# Side-chain changes in a minibinder against a DUF1579 protein

The target is a DUF1579 domain-containing protein from Pseudomonadota, and the sequence used here may represent just one domain of it.

Target sequence: MSDQTDSPQSSGRADDFDFLFGPWWVAHRKLRHRLAGSTDWIAFDGRCEVRPLLGGAANLDENWLDDPSGAYRALTIRLFDRHAARWSIRWVDARVMHMEPPVVGGFDGDEGVFLGRDEWAGRPILVRFIWRRLGPGRAHWEQAFSDDEGQAWEANWTMDFTRAA

Its binding site is built from strands and loops and mixes charged with nonpolar side chains. The binder is an 89-residue helical miniprotein that meets this surface mainly through its third helix and the following loop.

Starting binder sequence: GVIEELRRAMEELAGRQRAVIAAGRSAADLSGDEIAINAAILRRITELALRVFTGRQVYKDFRVLYEYGNPEVIVAVLDDMERRLEELR

Structure prediction before any mutation:
Amino acid sequence: MSDQTDSPQSSGRADDFDFLFGPWWVAHRKLRHRLAGSTDWIAFDGRCEVRPLLGGAANLDENWLDDPSGAYRALTIRLFDRHAARWSIRWVDARVMHMEPPVVGGFDGDEGVFLGRDEWAGRPILVRFIWRRLGPGRAHWEQAFSDDEGQAWEANWTMDFTRAA
Amino acid sequence: GVIEELRRAMEELAGRQRAVIAAGRSAADLSGDEIAINAAILRRITELALRVFTGRQVYKDFRVLYEYGNPEVIVAVLDDMERRLEELR
């Protein structure tokens, strides 16, 4: 008799992002000055289209961002590692065309938490994504940075998704 | 050439930021026209920089330039890029 139990909510699943497939309107909010104690947020609109790749072991999104600092395009690639039961997520900003460092994680219920390391203005930081499934036609994403190894977090970008018919 | 064009665009953007600082203004004081001009110059700098530096180095500099907006920080990043251009001589 096994004392171990595989919980379907204890680690990532290959279908964690199936809710996201298809087209979306996106309401963006960005913190204007990151890691500066600022509360000055800008808001703008965007679109996002998500499709599965590699039979569902991956997916790709395409983003249109009407950022006031200049409209731009971006991609997200998400890869599922079935042995680790974890997703890796990488962003590509078309203004730079460089694959950003990954964030890694998965969903537990309707919340997905993903962590990675990067740098900001020459300082090491942790990067956190939180995805939330909010029922039919709604989803939420946020990014936060920590410059103190996760003791405090400053959210600096949110996206609120509404399904585009 | 590319390096000289890059230096000119960098000097133009840095000069614009120094003028904002000298006037005691901040990023929050910029008009829509000023933001659009800065964005256009920054796009040109990015395009030229990708022909000189690696994509990773351009990413590190321009993530801050695109997402931070502080004139003092923009000048500091551009000054550092100029130092790196000088090292290529």
């Amino acid at each position: 008799m096994s004392d171990q139990t595989d919980s379907p909510q204890s680690s990532g699943r290959a279908d964690d992002f199936d809710f996201l497939f298809g087209p979306w309107w996106v309401a963006h909010r960005k913190l204007r000055h990151r890691l500066a104690g600022s509360t000055d947020w800008i808001a703008f609109d965007g679109r996002c289209e998500v499709r599965p790749l590699l039979g569902g072991a991956a997916n790709l999104d395409e983003n249109w961002l009407d950022d006031p600092s200049g409209a731009y395009r971006a991609l997200t690639i998400r890869l599922f590692d079935r042995h680790a039961a974890r997703w890796s997520i990488r962003w590509v900003d078309a203004r730079v065309m460089h694959m950003e460092p990954p964030v890694v994680g998965g969903f537990d219920g309707d919340e997905g938490v993903f962590l990675g390391r990067d740098e900001w203005a020459g300082r090491p930081i942790l990067v956190r994504f939180i995805w939330r499934r909010l029922g039919p036609g709604r989803a939420h994403w946020e990014q936060a940075f920590s410059d103190d190894e996760g003791q405090a977090w400053e959210a600096n970008w949110t996206m609120d998704f509404t399904r585009a018919a | 050439g590319v390096i000289e064009e890059l230096r000119r665009a960098m000097e133009e953007l840095a000069g614009r930021q120094r003028a904002v600082i000298a006037a005691g203004r901040s990023a929050a004081d910029l008009s829509g026209d000023e933001i659009a001009i800065n964005a256009a110059i920054l796009r040109r700098i990015t395009e030229l920089a990708l022909r000189v530096f690696t994509g990773r180095q351009v990413y590190k500099d321009f993530r801050v330039l695109y997402e931070y907006g502080n004139p003092e920080v923009i000048v500091a990043v551009l000054d550092d890029m100029e130092r790196r251009l000088e090292e290529l001589r």

On the target, Lys30, Arg32, Arg34 and Arg95 supply positive charge, while Glu100, Asp118 and Glu119 supply negative charge. Val96, His98, Trp120 and Ala121 offer surfaces to pack against.

Every structure and binding outcome described here is computed, not measured. Each mutant is compared with the parent sequence, meaning the best design up to that point.

## Arg56 to Glu

Changing Arg56 to Glu in the binder's third helix gives a mutant that is predicted to bind more tightly. Both side chains rest against target His98, so the charge reverses while the partner stays the same. Elsewhere, binder Ala39 and Leu50 gain packing on target Ser69 and Val96, respectively. Binder Glu67 loses its salt bridge to target Arg95, and binder Tyr68 its packing on target His33.

An acid may suit the neighbouring histidine, which can donate a hydrogen bond or carry a positive charge, although the contacts do not establish this. Glu56 is carried forward.

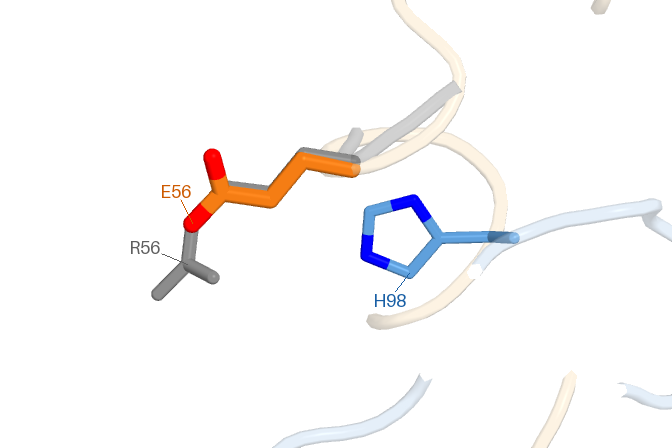
Binder Arg56 to Glu beside target His98, with the old side chain in gray, the new one in orange and the target in blue. These views use one predicted model apiece and draw its polar contacts as dashes; the discussion ignores those that don't recur across predictions.

## Glu56 to Lys

When binder Glu56 becomes Lys, the predicted effect is strongly negative. The glutamate lies against target His98, whereas the mutant cannot be placed reliably on the target. Positive charge may be unwelcome here, but arginine does support a bound model, so charge alone is probably not the explanation. The parent sequence keeps Glu56.

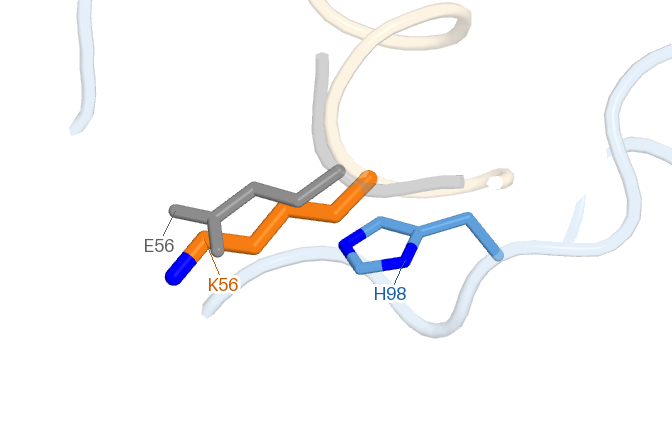
Binder Glu56 to Lys, shown with target His98.

## Tyr68 to Glu

With Tyr68 changed to Glu in the loop after the third helix, the binder is predicted to bind much more tightly. The tyrosine leans on target Ser69 and uses its backbone to hydrogen-bond to target His33. The glutamate forms hydrogen bonds with target His33 and the backbone of target Arg34. Next door, binder Gly69 gains a backbone-to-backbone hydrogen bond with target Arg32.

Binder Arg63 also gains a salt bridge to target Glu100, while binder Glu67 comes near the like charge of target Asp67. A reasonable inference is that a carboxylate, as a good hydrogen-bond acceptor, fits this basic target loop better than a bulky ring. Glu68 joins the parent sequence.

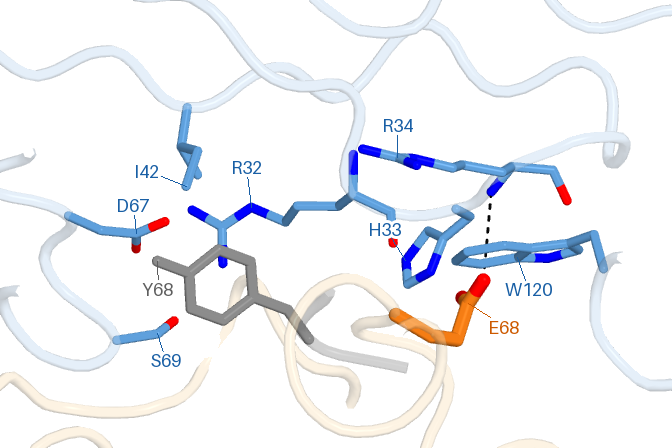
Binder Tyr68 to Glu among target residues including Arg32, His33, Arg34, Ser69 and Trp120.

## Tyr59 to Asn

The mutant with Tyr59 changed to Asn, in the binder's third helix, is predicted to bind far more weakly. Tyrosine spreads across target His98, Glu100 and Pro101, but asparagine reaches only His98. The binder shifts, and its Lys60, Phe62 and Arg63 lose their packing on target Glu119, Val96 and Trp120, respectively. The large ring therefore seems to help seat the whole helix, and it stays.

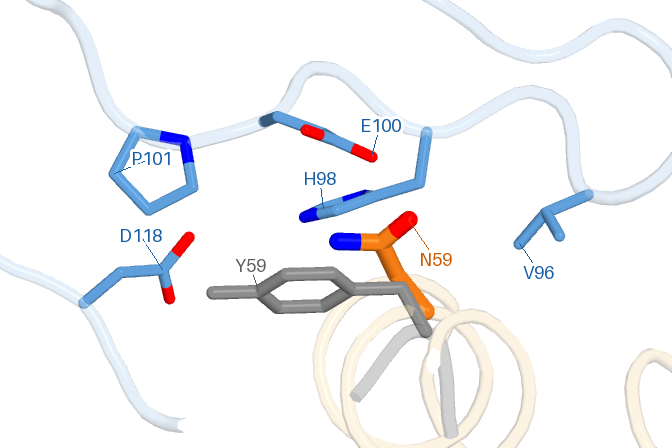
Binder Tyr59 to Asn, with target Val96, His98, Glu100, Pro101 and Asp118.

## Leu50 to Ile and Phe62 to Ile

Changing binder Leu50 to Ile and Phe62 to Ile together has a positive predicted effect. Both original residues touch target Val96, from the second and third helices respectively. Ile62 keeps that contact, while Ile50 has no lasting partner on the target.

Binder Glu56 now hydrogen-bonds to target His98 instead of simply packing there. Binder Gln57 gains a hydrogen bond to target Glu119 and binder Ala27 meets target Arg32, although binder Tyr59 leaves target Glu100 and Pro101. The isoleucines may let the helices settle differently, but neither can be credited alone. Both are carried forward.

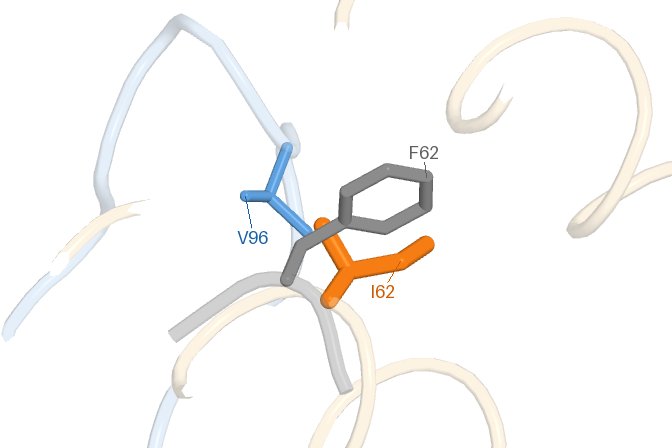
Binder Phe62 to Ile next to target Val96.

## Glu67 to Tyr

Predicted binding is essentially unchanged when Glu67, at the end of the binder's third helix, becomes Tyr. The glutamate makes salt bridges with target Lys30, Arg34 and Arg95, hydrogen-bonds to target Tyr72 and touches target Trp120, but it also lies near the target's acidic Asp67 and Asp93. Tyrosine instead packs against target Lys30, Trp120 and Trp157 and hydrogen-bonds to target Trp91 and Asp93. Binder Glu68 loses a hydrogen bond to target Trp120.

New packing and relief from repulsion appear to offset the lost salt bridges. The parent sequence retains Glu67.

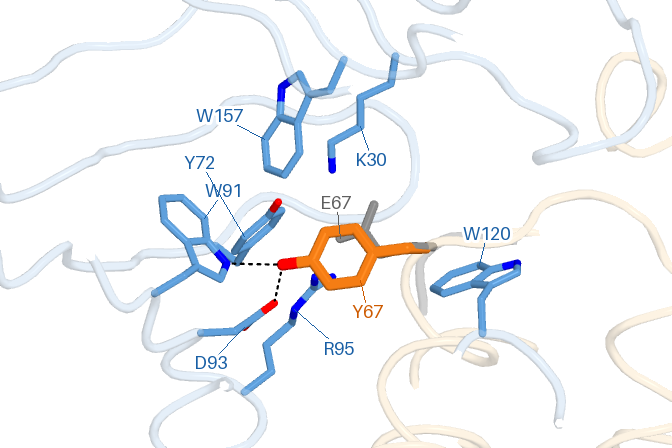
Binder Glu67 to Tyr, with target Lys30, Tyr72, Trp91, Asp93, Arg95, Trp120 and Trp157.

## Val64 to Tyr and Glu67 to Lys

Combining binder Val64 to Tyr with Glu67 to Lys has a large negative predicted effect. Tyr64 preserves the valine's packing on target Trp120 and Ala121, adds target Glu119, and hydrogen-bonds to the target backbone at Glu119 and Ala121. Lys67 finds a salt bridge with target Glu100, but gives up those of the glutamate and brings positive charge close to target Arg34. Binder Gln57 and Glu68 also lose hydrogen bonds.

The charge reversal is a plausible cause, though the changes are not tested separately. Neither is kept.

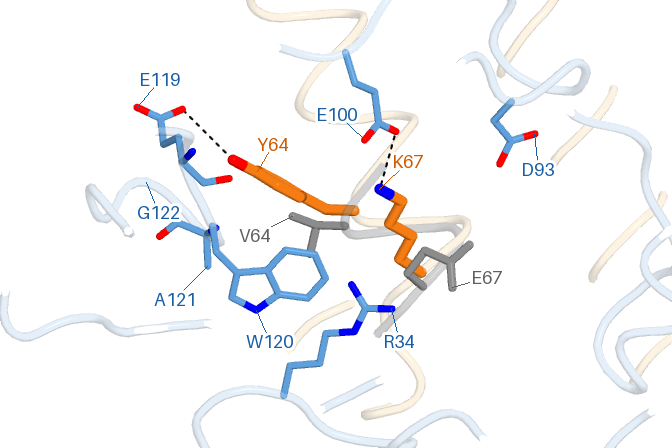
Binder Val64 to Tyr and Glu67 to Lys, with target residues including Arg34, Glu100, Glu119, Trp120 and Ala121.

## Tyr59 to Asn alongside Ile50 and Ile62

Made in the current parent sequence, the change of binder Tyr59 to Asn again gives much weaker predicted binding. Here the tyrosine covers target Val96 and His98, and with asparagine no dependable complex emerges. The ring evidently matters even without its earlier contacts to target Glu100 and Pro101, so Tyr59 remains.

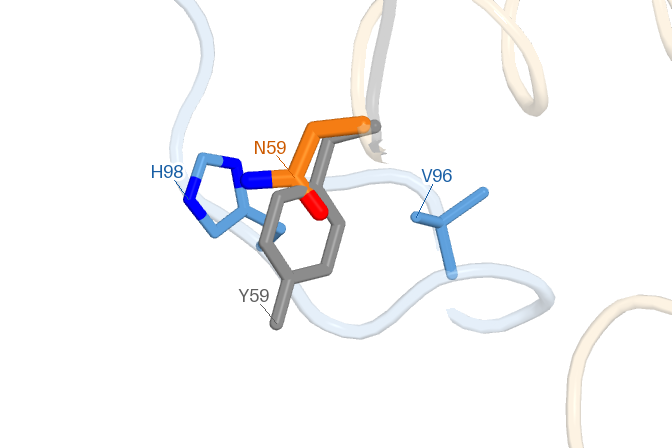
Binder Tyr59 to Asn, laid onto the pose of the parent sequence, with target Val96 and His98.

## Glu56 to Tyr

A mutant with binder Glu56 changed to Tyr is predicted to bind much more weakly. Glutamate hydrogen-bonds to target His98, but the mutant's placement is too uncertain to assign contacts. A bulky neutral ring probably cannot reproduce the carboxylate's interaction with the histidine. Glu56 is retained.

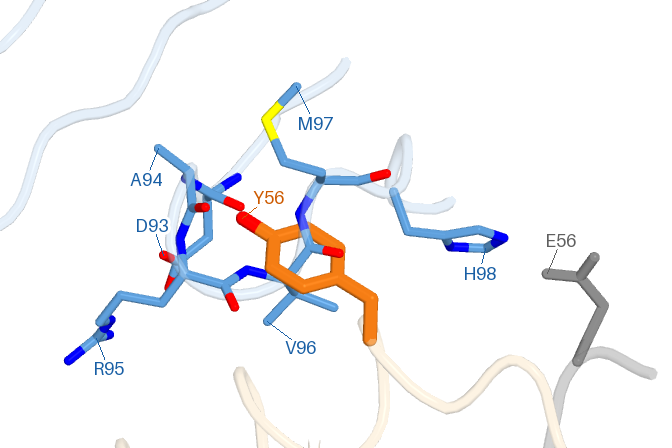
Binder Glu56 to Tyr, overlaid on the pose of the parent sequence, with target Asp93 through His98.

## Ile62 to Met and Arg63 to Ala

For binder Ile62 to Met together with Arg63 to Ala, the predicted effect is negative. Methionine maintains the contact with target Val96. Arginine forms salt bridges with target Glu100 and Asp118, hydrogen-bonds to the backbone of target Glu119 and lies against target Trp120, whereas alanine only grazes that tryptophan.

Binder Lys60 picks up a salt bridge to target Asp118, which may soften the loss. Removing the arginine is the likelier cause, although a contribution from methionine cannot be excluded. Both changes are dropped.

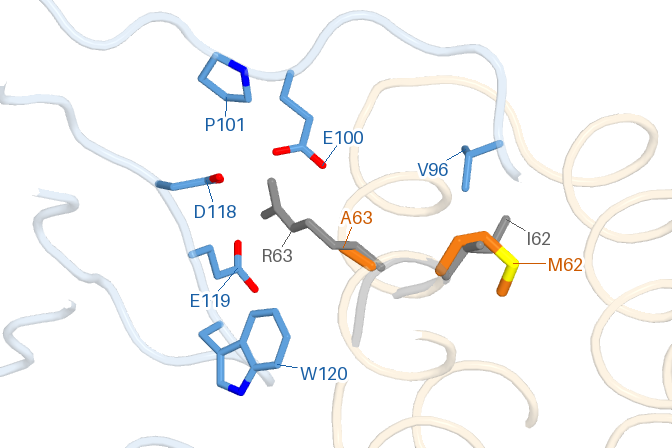
Binder Ile62 to Met and Arg63 to Ala, with target residues including Val96, Glu100, Asp118 and Trp120.

## Glu56 to Asn and Tyr59 to Leu

Changing binder Glu56 to Asn and Tyr59 to Leu weakens predicted binding greatly. The shorter asparagine hardly reaches target His98, so the hydrogen bond disappears. Leucine still touches target Val96 and His98, as tyrosine does, yet binder Ile62 loses contact with target Val96 and binder Val77 with target Ala121. Shortening both side chains near the histidine may loosen the wider interface. The parent sequence is unchanged.

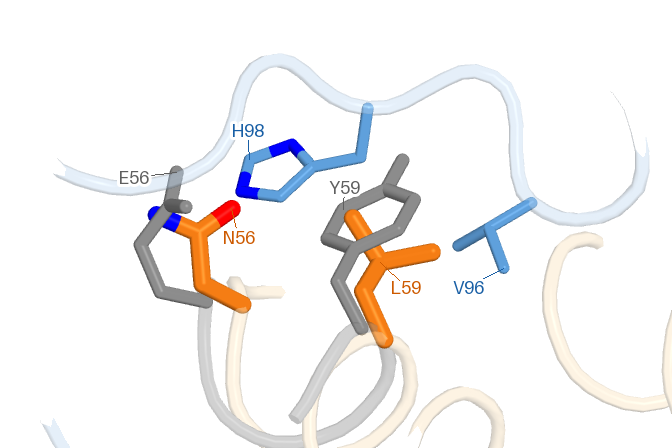
Binder Glu56 to Asn and Tyr59 to Leu beside target Val96 and His98.

## Lys60 to Thr

The predicted effect of changing Lys60 to Thr in the binder's third helix is strongly negative. Lysine rests on target Glu119, while the mutant yields no trustworthy bound arrangement. A long, positive side chain plausibly suits this acidic region, and the short, beta-branched threonine is also less favorable in a helix. Lys60 stays.

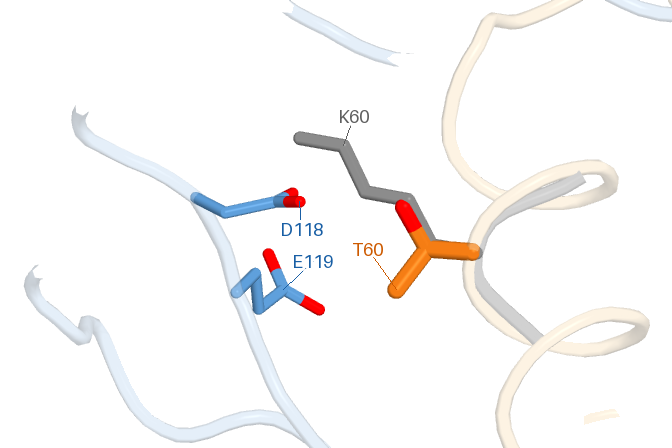
Binder Lys60 to Thr, laid onto the pose of the parent sequence, with target Asp118 and Glu119.

## Tyr59 to Leu and Val64 to Phe

With Tyr59 changed to Leu and Val64 to Phe, the binder is predicted to bind far more weakly. In the parent sequence, Tyr59 covers target Val96 and His98, and Val64 fits against target Trp120 and Ala121. The mutant has no well-defined position, so contacts cannot show whether the lost ring, the added bulk or both are responsible. Neither change is adopted.

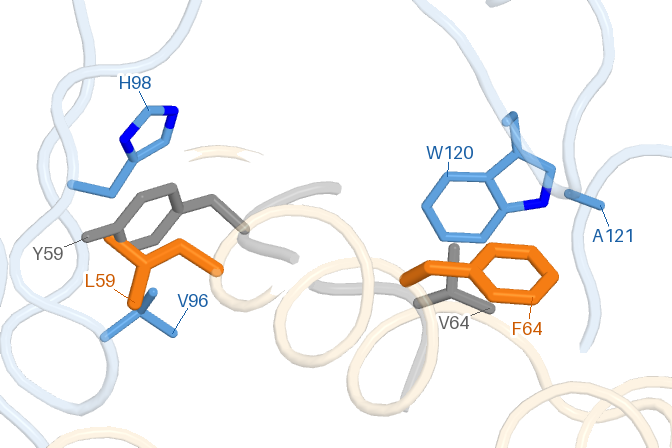
Binder Tyr59 to Leu and Val64 to Phe, with target Val96, His98, Trp120 and Ala121.

## Tyr59 to Gln and Glu68 to Arg

Pairing binder Tyr59 to Gln with Glu68 to Arg has a large negative predicted effect. No reliable complex is obtained, so any explanation rests on the old contacts. Glutamine removes the ring from target Val96 and His98. Arginine replaces an acid that hydrogen-bonds to target Trp120 and the backbone of target Arg34, and it may be repelled by that basic loop. Tyr59 and Glu68 are kept.

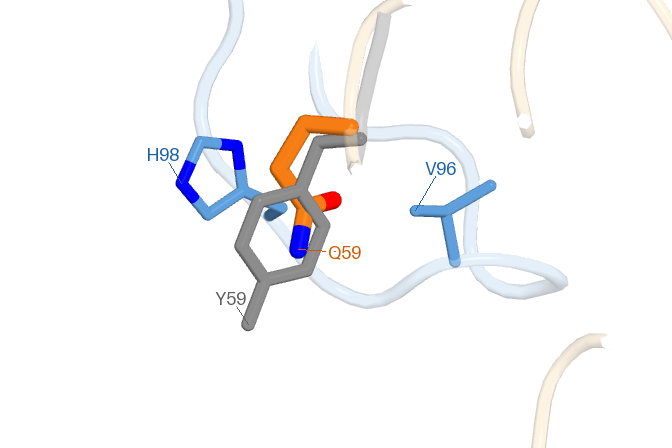
Binder Tyr59 to Gln, overlaid on the pose of the parent sequence, with target Val96 and His98.

## Arg63 to His

When binder Arg63 becomes His, the mutant is predicted to bind much more weakly. Its position on the target is unresolved. Histidine is shorter and mostly neutral, so it presumably cannot replace the salt bridges to target Glu100 and Asp118. The mutant containing Ala63 also lacks those bridges yet suffers less, a difference the contacts do not fully explain. Arg63 remains.

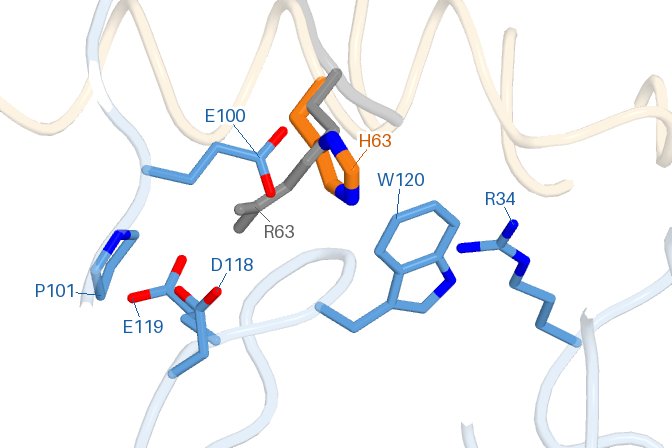
Binder Arg63 to His, laid onto the pose of the parent sequence, with target residues including Glu100, Asp118, Glu119 and Trp120.

## What the target wants from a binder

The best design overall carries Leu50 to Ile, Arg56 to Glu, Phe62 to Ile and Tyr68 to Glu. It is predicted to bind much more tightly than the starting binder, and its interface is modelled with confidence.

Final binder sequence: GVIEELRRAMEELAGRQRAVIAAGRSAADLSGDEIAINAAILRRITELAIRVFTGEQVYKDIRVLYEEGNPEVIVAVLDDMERRLEELR

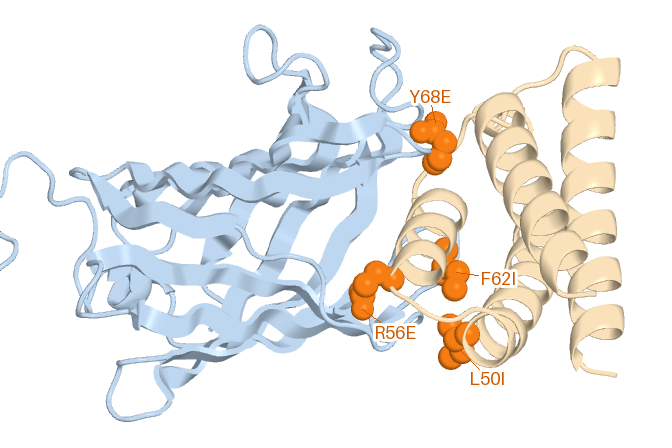
The final complex, with the target in pale blue, the binder in pale orange and side chains that differ from the start as orange spheres.

The predictions favor an interface carried by the binder's third helix and the loop after it. Facing target Val96 and His98, they favor a glutamate at binder position 56, a tyrosine at 59 and a nonpolar residue at 62, where isoleucine is supported only in combination with Ile50. Facing target Glu100, Asp118 and Glu119, they favor the long, basic side chains of binder Lys60 and Arg63. The compact binder Val64 fits target Trp120 and Ala121, and aromatic replacements fare poorly, though they are tested only alongside other changes.

Near the target's Arg32, His33 and Arg34, the predictions strongly favor a hydrogen-bonding glutamate at binder position 68, while position 67 accepts glutamate or tyrosine about equally. They argue against a basic or aromatic residue at binder position 56, losing the ring at 59, and shortening 60 or 63. On the less direct evidence of paired changes, they also disfavor positive charge at binder positions 67 and 68.